Side-chain swaps in an antibody Fv against elongation factor P

The target was bacterial elongation factor P: MLNFNEIKLGSIVKFNNEPYVVTFAQHLKMGRGGAILKTKLKNLINGNVLEYSLKGSDKMEEAELKKIKASFLYKEKENYFFMDENNFEQFFLNKNILGDKIKFLKEGIITNILNFEKKPVAIELPPKIELKVISAPPGIKGDTAQGGTKAVTVETGAIINAPLFINNNDIIRVNTETGEYVERV

The starting design was this antibody Fv: VH: QVQLVQSGAEVKKPGASVKVSCKGSGYPFKYDNLHWVRQAPGQRLEWIGEILIYILDIKYNQKFKGRVTLTVDISASTAYMELSSLRSEDTAVYYCARRVRPLGGPKYFIWGQGTLVTVSS VL: DVVMTQSPLSLPVTPGEPASISCRSSQSLLDSEGDNMLNWYLQKPGQSPQLLIYGASIRFSGVPDRFSGSGSGTDFTLKISRVEAEDVGVYYCMQDLEYPFTFGQGTKVEIK

The predicted pose of the binder on its target:
Amino acid sequence: MLNFNEIKLGSIVKFNNEPYVVTFAQHLKMGRGGAILKTKLKNLINGNVLEYSLKGSDKMEEAELKKIKASFLYKEKENYFFMDENNFEQFFLNKNILGDKIKFLKEGIITNILNFEKKPVAIELPPKIELKVISAPPGIKGDTAQGGTKAVTVETGAIINAPLFINNNDIIRVNTETGEYVERV
Amino acid sequence: QVQLVQSGAEVKKPGASVKVSCKGSGYPFKYDNLHWVRQAPGQRLEWIGEILIYILDIKYNQKFKGRVTLTVDISASTAYMELSSLRSEDTAVYYCARRVRPLGGPKYFIWGQGTLVTVSS
Amino acid sequence: DVVMTQSPLSLPVTPGEPASISCRSSQSLLDSEGDNMLNWYLQKPGQSPQLLIYGASIRFSGVPDRFSGSGSGTDFTLKISRVEAEDVGVYYCMQDLEYPFTFGQGTKVEIK
Repeated sequence: MLNFNEIKLGSIVKFNNEPYVVTFAQHLKMGRGGAILKTKLKNLINGNVLEYSLKGSDKMEEAELKKIKASFLYKEKENYFFMDENNFEQFFLNKNILGDKIKFLKEGIITNILNFEKKPVAIELPPKIELKVISAPPGIKGDTAQGGTKAVTVETGAIINAPLFINNNDIIRVNTETGEYVERV
Repeated sequence: QVQLVQSGAEVKKPGASVKVSCKGSGYPFKYDNLHWVRQAPGQRLEWIGEILIYILDIKYNQKFKGRVTLTVDISASTAYMELSSLRSEDTAVYYCARRVRPLGGPKYFIWGQGTLVTVSS
Repeated sequence: DVVMTQSPLSLPVTPGEPASISCRSSQSLLDSEGDNMLNWYLQKPGQSPQLLIYGASIRFSGVPDRFSGSGSGTDFTLKISRVEAEDVGVYYCMQDLEYPFTFGQGTKVEIK
């Protein structure tokens, strides 16, 4: 059970027997009436958002998620295939569960797949990954007004803004949370 | 496109061996879990065995007691089923199949097109 | 080995009419997670088996909703609510819980 003060942005809670992530949390004082925690909850299964407010004595059940450590293998249409690192069985997830994180999925990266009661609800990527640049335009300074970045295409098909000195076949480290260039490797 | 493509039909004499190939394409073959199944004319399907390619873990149906050998050539993305000491009752269509699973659901097979092996004198 | 028994073995049907196929296993097909490890295949003449139902009741992608599976443990049923001409072929149940994996005898569905 999560207390009023334990419920924060990113908390995973069980609400109406389904897993939700807290996407907004604001403590409000109500004059003489005590504190209110105003939240927005996003359902991890269907994506629906609802608003929910708690009084200072209210609690929420924490959702129990199980992790499957798995390596990404390949995609076929909308399905993304993984290998369980413990028993080497293949399984797949639909693109809808993965969202924009697909732009970081290259063969062999290790992920954690988060499950609620046998249903996959989210994927955790490594905080930083290394990606090979497959297309980089010439680094001509006149192309940018703000200090010399350019759009490069990496091996996953993603577009990353990188410094002008980045060339084809360079390997770059990218932050998977922000999508931003970190360094050349 | 993920596919399993098997070698063509074969005619063999009793006592010979046959080696059926199954080429996987459109995915990293080295991680696959491949199964072999056969169907004699007018008979039910029979499971022959499986190979988990990544660790080379092989299981055989005891019915085929040392007559069957499963192998792979990872560089060619091809699995092989060899059946020795052929008998007329080994005349069948031989299938390879991948076993896959949506996460949170039961497993199932995706089949190759089949290879007819005819054993006749 | 787990014995899979289908009935009927032959099922002539009139187009538009329902059909029902029974499959029994010699032991329970429930796994430790509570899933039934039973599958239904249709084999049309000259083709490889095509998956219809897995997990006893889950329809495979692209399979028409006139096909449905039910049952648990040892007794399973495949139903076709309205048989169409394209549904002709041999239907097999198959267990994938215990090695060796085993199939039923098949049920030949034909249009009268």

All structures and binding effects described here were predicted by computer, and none was measured.

The first variant, VH Y31I in CDR-H1 (numbering runs sequentially along each chain), was computed to be unfavorable. In the starting design, VH Tyr31 lay against target Leu73 and Met83 and made a backbone hydrogen bond to target Gln90. With isoleucine there, the complex could not be modelled reliably, so the new contacts were unknown. Isoleucine is hydrophobic but shorter and branched close to the backbone, and it may have been unable to cover the surface that the flat ring reached. The starting design remained the best design so far.

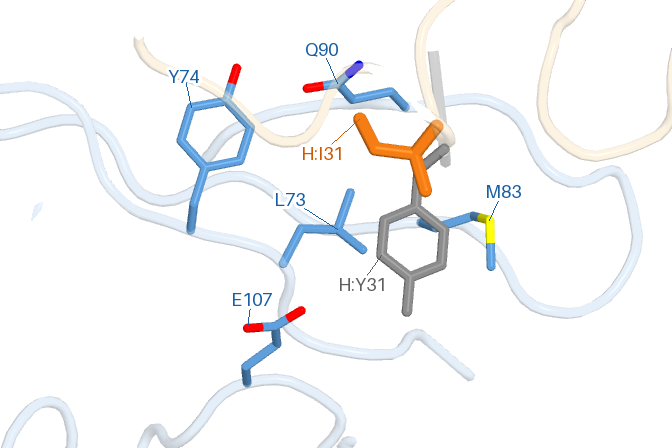
VH Y31I, with the old side chain in gray, the new one in orange, and target Leu73, Tyr74, Met83, Gln90 and Glu107 in blue. The close-ups each come from a single predicted structure, whose polar contacts are dashed; only those that persist from model to model count as bonds in the text.

In CDR-H2, the swap VH L52N was computed to be neutral and was not kept. VH Leu52 had rested on target Phe88, whereas the polar asparagine found no lasting partner. Elsewhere, VH Arg98 lost its hydrogen bond to target Gln90, and VH Arg101 gained packing against target Phe91. Since VH Tyr54 and Ile55 also covered target Phe88, the leucine was probably dispensable.

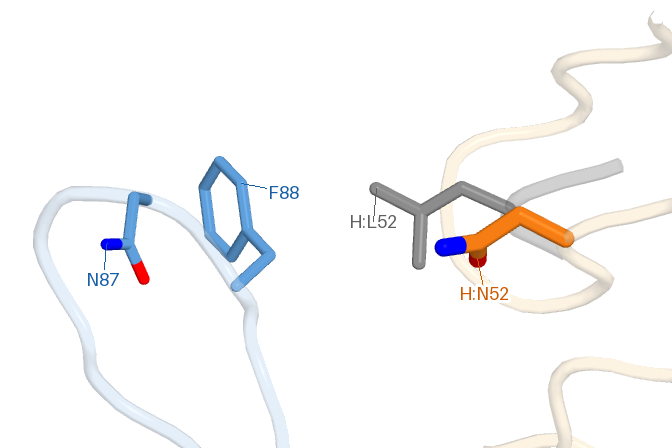
VH L52N beside target Asn87 and Phe88.

Shortening a CDR-H3 side chain with VH L103V gave an unfavorable prediction, and leucine stayed. VH Leu103 sat among target Ile68, Phe91, Leu93, Ile113 and Pro120, while its backbone hydrogen-bonded to the backbone of target Phe92, a strand residue. The valine variant yielded no trustworthy arrangement of the complex. A likely explanation is reach: valine is one carbon shorter and branches earlier, so it would fill this hydrophobic pocket less well. Even a conservative swap can matter where a side chain is closely surrounded.

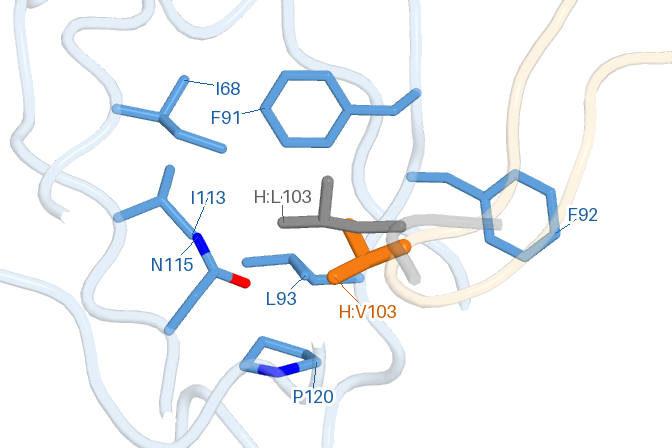
VH L103V among target Ile68, Phe91, Phe92, Leu93, Ile113, Asn115 and Pro120.

VL E33Q, in CDR-L1, made no appreciable computed difference and was left behind. VL Glu33 had met Lys118, on a target loop, through packing, a salt bridge and a backbone hydrogen bond. Glutamine, similar in size but uncharged, kept only the backbone bond. Meanwhile VH Tyr31 gained a hydrogen bond to target Glu107, and VH Arg101 settled against target Phe91. Either these gains offset the loss or the salt bridge was worth little, as is common when water competes for both charges.

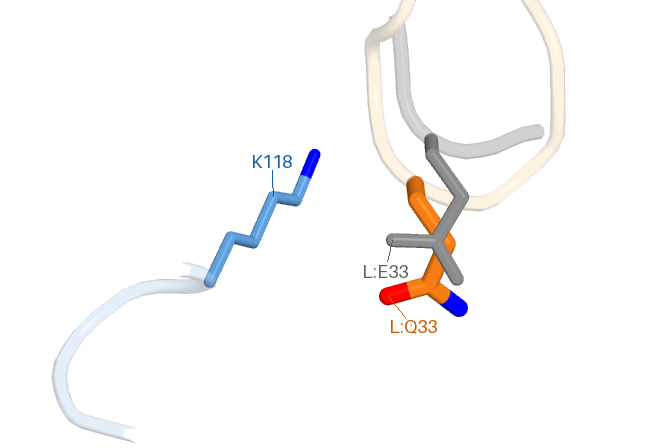
VL E33Q beside target Lys118.

The much bulkier side chain of VH P28W, in CDR-H1, was also computed to be neutral, so proline was retained. Tryptophan touched the same target residues as proline had: Leu73, Tyr74 and Glu107. Around it, VH Val2 and Tyr27 lost their packing on target Tyr74, VH Tyr27 instead packed against and hydrogen-bonded to target Glu107, and VH Gln1 gained a backbone hydrogen bond to target Glu76. The extra bulk seemed to redistribute contacts without any net benefit.

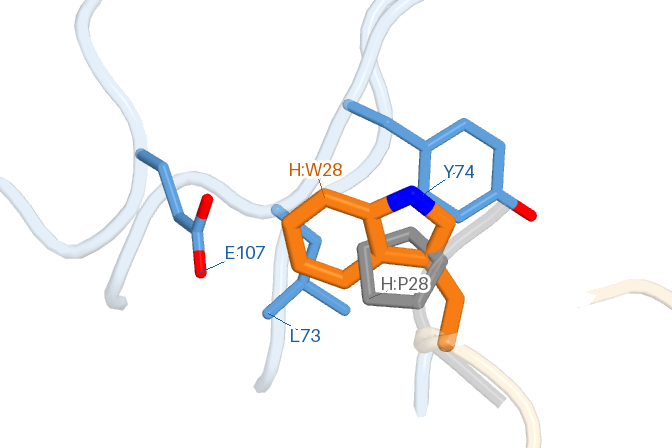
VH P28W with target Leu73, Tyr74 and Glu107.

Nearby in the same loop, VH G26H left the prediction essentially unchanged and was not adopted. VH Gly26 had only grazed target Tyr74, and histidine made no persistent contact with the target. VH Arg101 again picked up target Phe91. The added ring apparently had no useful partner within reach.

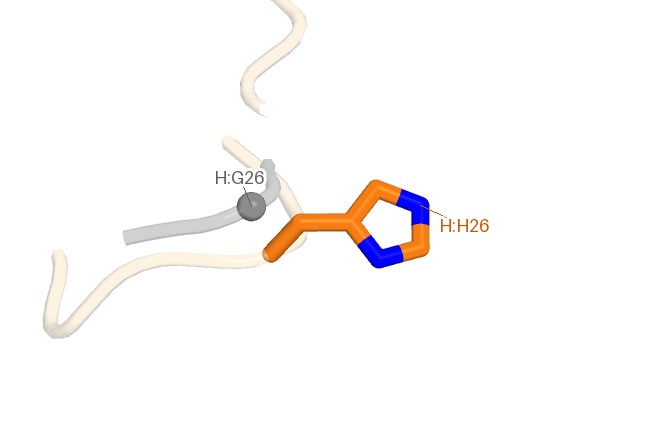
VH G26H, with no target residue close enough to be drawn.

VH V100L, in CDR-H3, was computed to be favorable, and this variant became the best design so far. VH Val100 had packed against target Phe81, while leucine only brushed target Phe81 and Phe92. VH Val2 also lost contact with target Tyr74, as did VH Pro28 with target Leu73. These thinner contacts did not explain the gain. Leucine, which lacks valine's branch next to the backbone, may have suited the loop's conformation better.

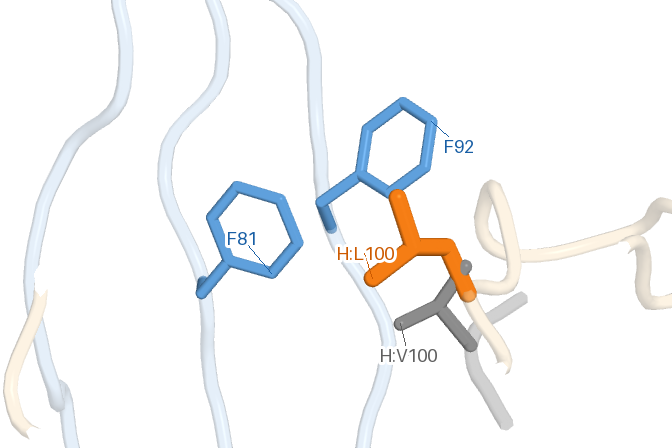
VH V100L near target Phe81 and Phe92.

On that background, VH P102E was computed to be strongly favorable and was carried forward. Both proline and glutamate lay against target Phe92, and no new salt bridge appeared, so the contacts gave no direct reason for so large an effect. This CDR-H3 position sat between VH Arg101 and Leu103, whose backbones both bonded to that of target Phe92. Proline restricts backbone angles and lacks an amide hydrogen, so replacing it may have let the segment pair more comfortably with the target strand. A contribution from glutamate's charge could not be excluded.

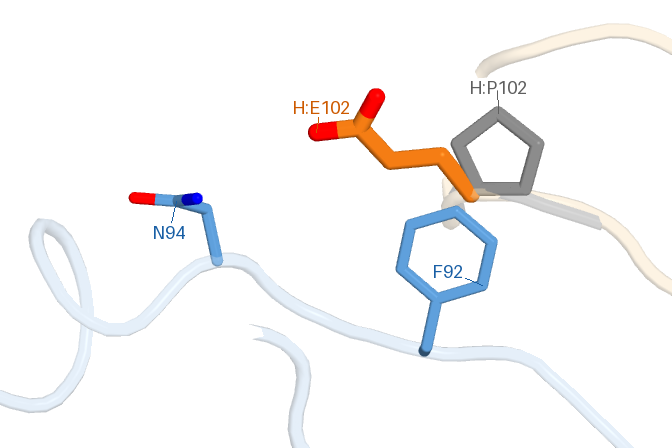
VH P102E beside target Phe92 and Asn94.

For the double swap VH Y31E/E102D, the computed effect was strongly unfavorable, and the best design so far stood. Beforehand, VH Tyr31 had contacted target Leu73, Met83 and Gln90, and VH Glu102 had leaned on target Phe92. Afterward, the Fv could not be placed with confidence. A charge facing leucine and methionine would plausibly be costly, in keeping with the earlier setback on replacing this tyrosine. However, aspartate also offers less carbon chain than glutamate to lay against a ring, and the blame could not be divided between the swaps.

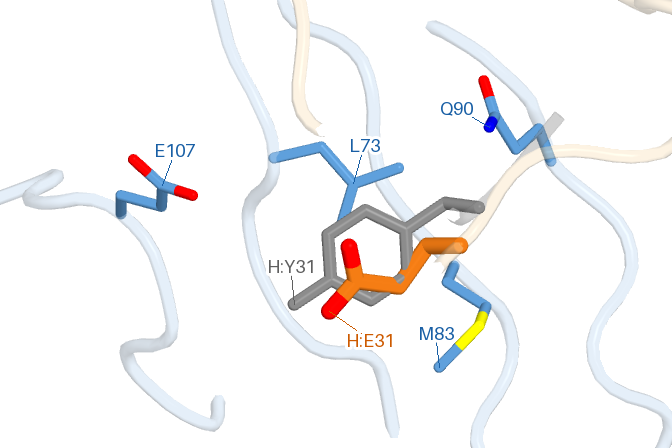
VH Y31E with target Leu73, Met83, Gln90 and Glu107.

Exchanging one positive CDR-H3 residue for another, VH R101K, came out neutral in the prediction, and arginine stayed. By this stage VH Arg101 no longer made its original salt bridge to target Glu89, but it packed against target Phe91 and shared a backbone hydrogen bond with target Phe92. Lysine preserved both and added packing on target Glu89, while VH Leu52 slipped off target Phe88. The position probably worked mainly through its backbone, which either residue could supply.

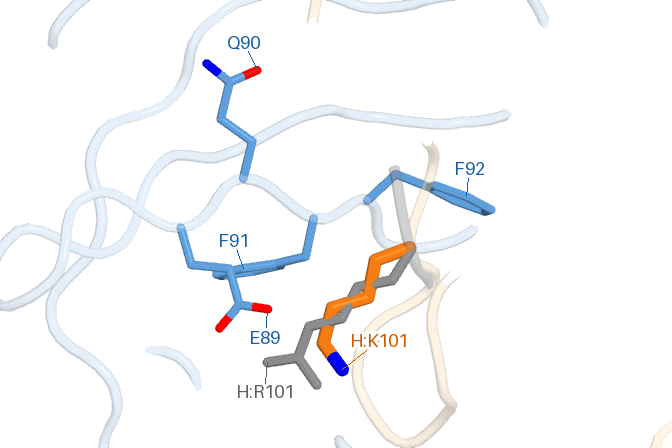
VH R101K alongside target Glu89, Gln90, Phe91 and Phe92.

VH F29I/G105R, which altered CDR-H1 and CDR-H3 together, was computed to be favorable, and both swaps entered the best design so far. Neither position held a stable contact with the target before or after, and VH Tyr31 lost its packing on target Met83. The contacts therefore left the improvement unexplained. An indirect effect on loop shape or overall charge was possible, but neither swap could be credited alone.

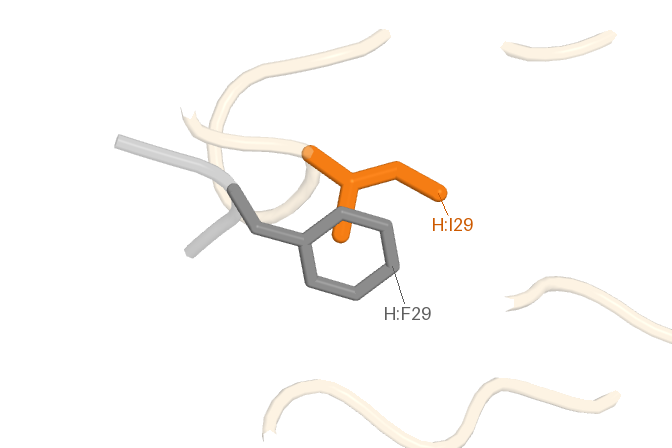
VH F29I, with no target residue near enough to be shown.

Restoring two starting residues with VH E102P/R105G was computed to be unfavorable, so glutamate and arginine were kept. VH Pro102 touched target Phe92 as glutamate had, and VH position 105 had no steady partner with either residue. The result agreed with the idea that proline hindered the pairing of backbones, although it could not show whether losing the arginine mattered too.

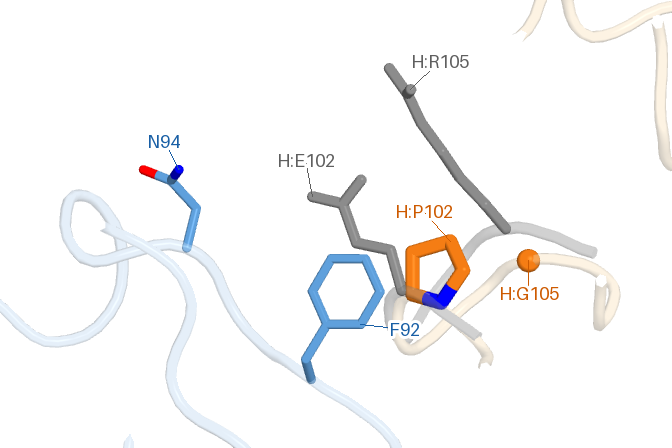
VH E102P/R105G with target Phe92 and Asn94.

Replacing tyrosines in CDR-H1 and CDR-H2 with VH Y27N/Y54V had a neutral computed effect, and neither swap was retained. VH Asn27 kept the tyrosine's contact with target Tyr74 and added packing and a hydrogen bond to target Glu76. VH Val54 still reached target Met83 but no longer Phe88, and VH Pro28 lost target Tyr74. A polar gain may have balanced the lost packing, or neither ring may have contributed much.

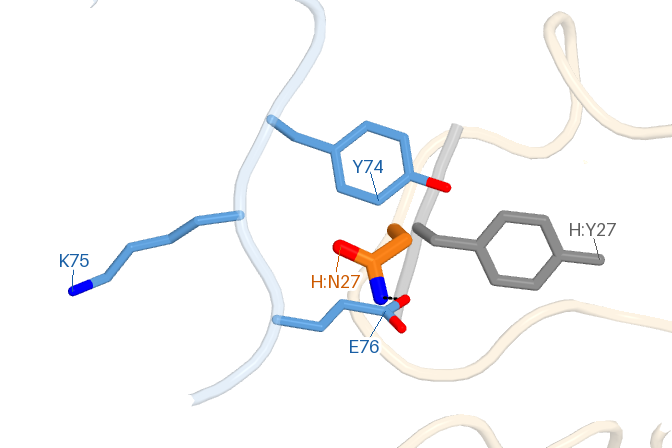
VH Y27N near target Tyr74, Lys75 and Glu76.

VH R101K was then tried on the background containing VH F29I/G105R, where it was again computed to be neutral and set aside. Here arginine made only the backbone hydrogen bond with target Phe92, which lysine kept while adding contact with target Phe91. VH Arg98 gained a salt bridge to target Glu76 and VH Tyr108 met target Phe92, but VH Tyr54 and Ile55 both left target Phe88. Once more, the backbone bond persisted while side-chain contacts were traded around it.

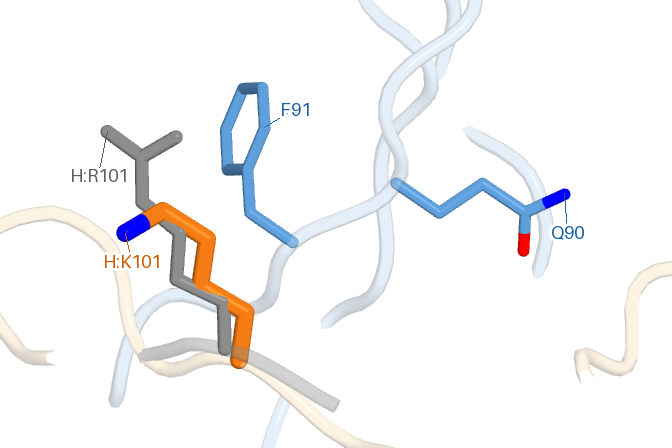
VH R101K beside target Gln90 and Phe91.

With VH Y27L, the prediction was neither favorable nor unfavorable, and tyrosine remained. Leucine lay against target Tyr74 as the tyrosine had, and the framework residue VH Val2 gained a backbone hydrogen bond to target Glu76. Together with the asparagine variant, this suggested that target Tyr74 did not need an aromatic partner at VH position 27.

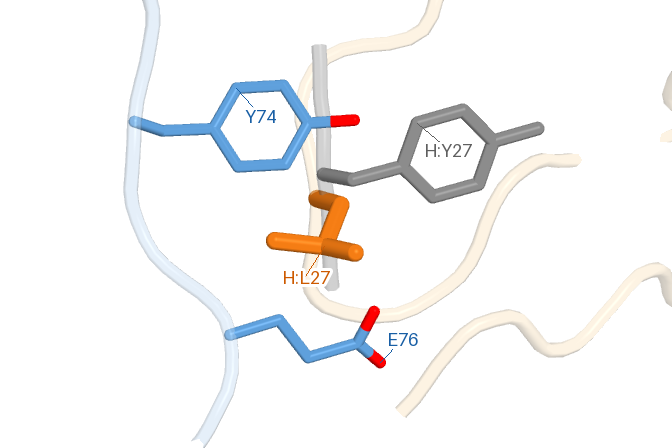
VH Y27L next to target Tyr74 and Glu76.

The best design overall carried VH F29I/V100L/P102E/G105R with VL unchanged. It was computed to be far more favorable than the start, and its interface was modelled with confidence.

Its sequence was: VH: QVQLVQSGAEVKKPGASVKVSCKGSGYPIKYDNLHWVRQAPGQRLEWIGEILIYILDIKYNQKFKGRVTLTVDISASTAYMELSSLRSEDTAVYYCARRLRELGRPKYFIWGQGTLVTVSS VL: DVVMTQSPLSLPVTPGEPASISCRSSQSLLDSEGDNMLNWYLQKPGQSPQLLIYGASIRFSGVPDRFSGSGSGTDFTLKISRVEAEDVGVYYCMQDLEYPFTFGQGTKVEIK

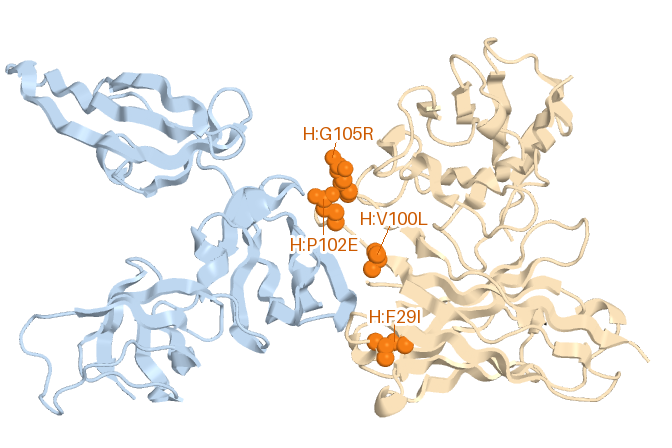
The whole final complex, with the target in pale blue, the Fv in pale orange and the side chains of VH F29I/V100L/P102E/G105R as orange spheres.

Taken together, the predictions favored a binder that laid CDR-H3 along a target strand, with the backbones of VH Arg101 and Leu103 bonded to target Phe92. They favored leucine over valine in the hydrophobic pocket at VH 103, strongly preferred glutamate to proline at VH 102, and accepted arginine or lysine at VH 101. In CDR-H1, they favored keeping VH Tyr31 against target Leu73. VH Leu100 and the pair of VH Ile29 and Arg105 were also preferred, for reasons that direct contacts did not reveal.

Around this core, VH Tyr27 and Pro28 met target Tyr74, VH Tyr54 and Ile55 covered target Phe88, and VL Glu33 bonded to target Lys118. VH Asp32, Arg98 and Lys107 made polar contacts with target Gln90, Tyr74 and Glu89, respectively, but were never varied. The swaps tried at VH 26, 27, 28, 52 and 54 and at VL 33 were tolerated without predicted gain. What the predictions argued against was shortening VH Leu103, putting proline at VH 102, replacing VH Tyr31 with isoleucine, or combining glutamate at VH 31 with aspartate at VH 102.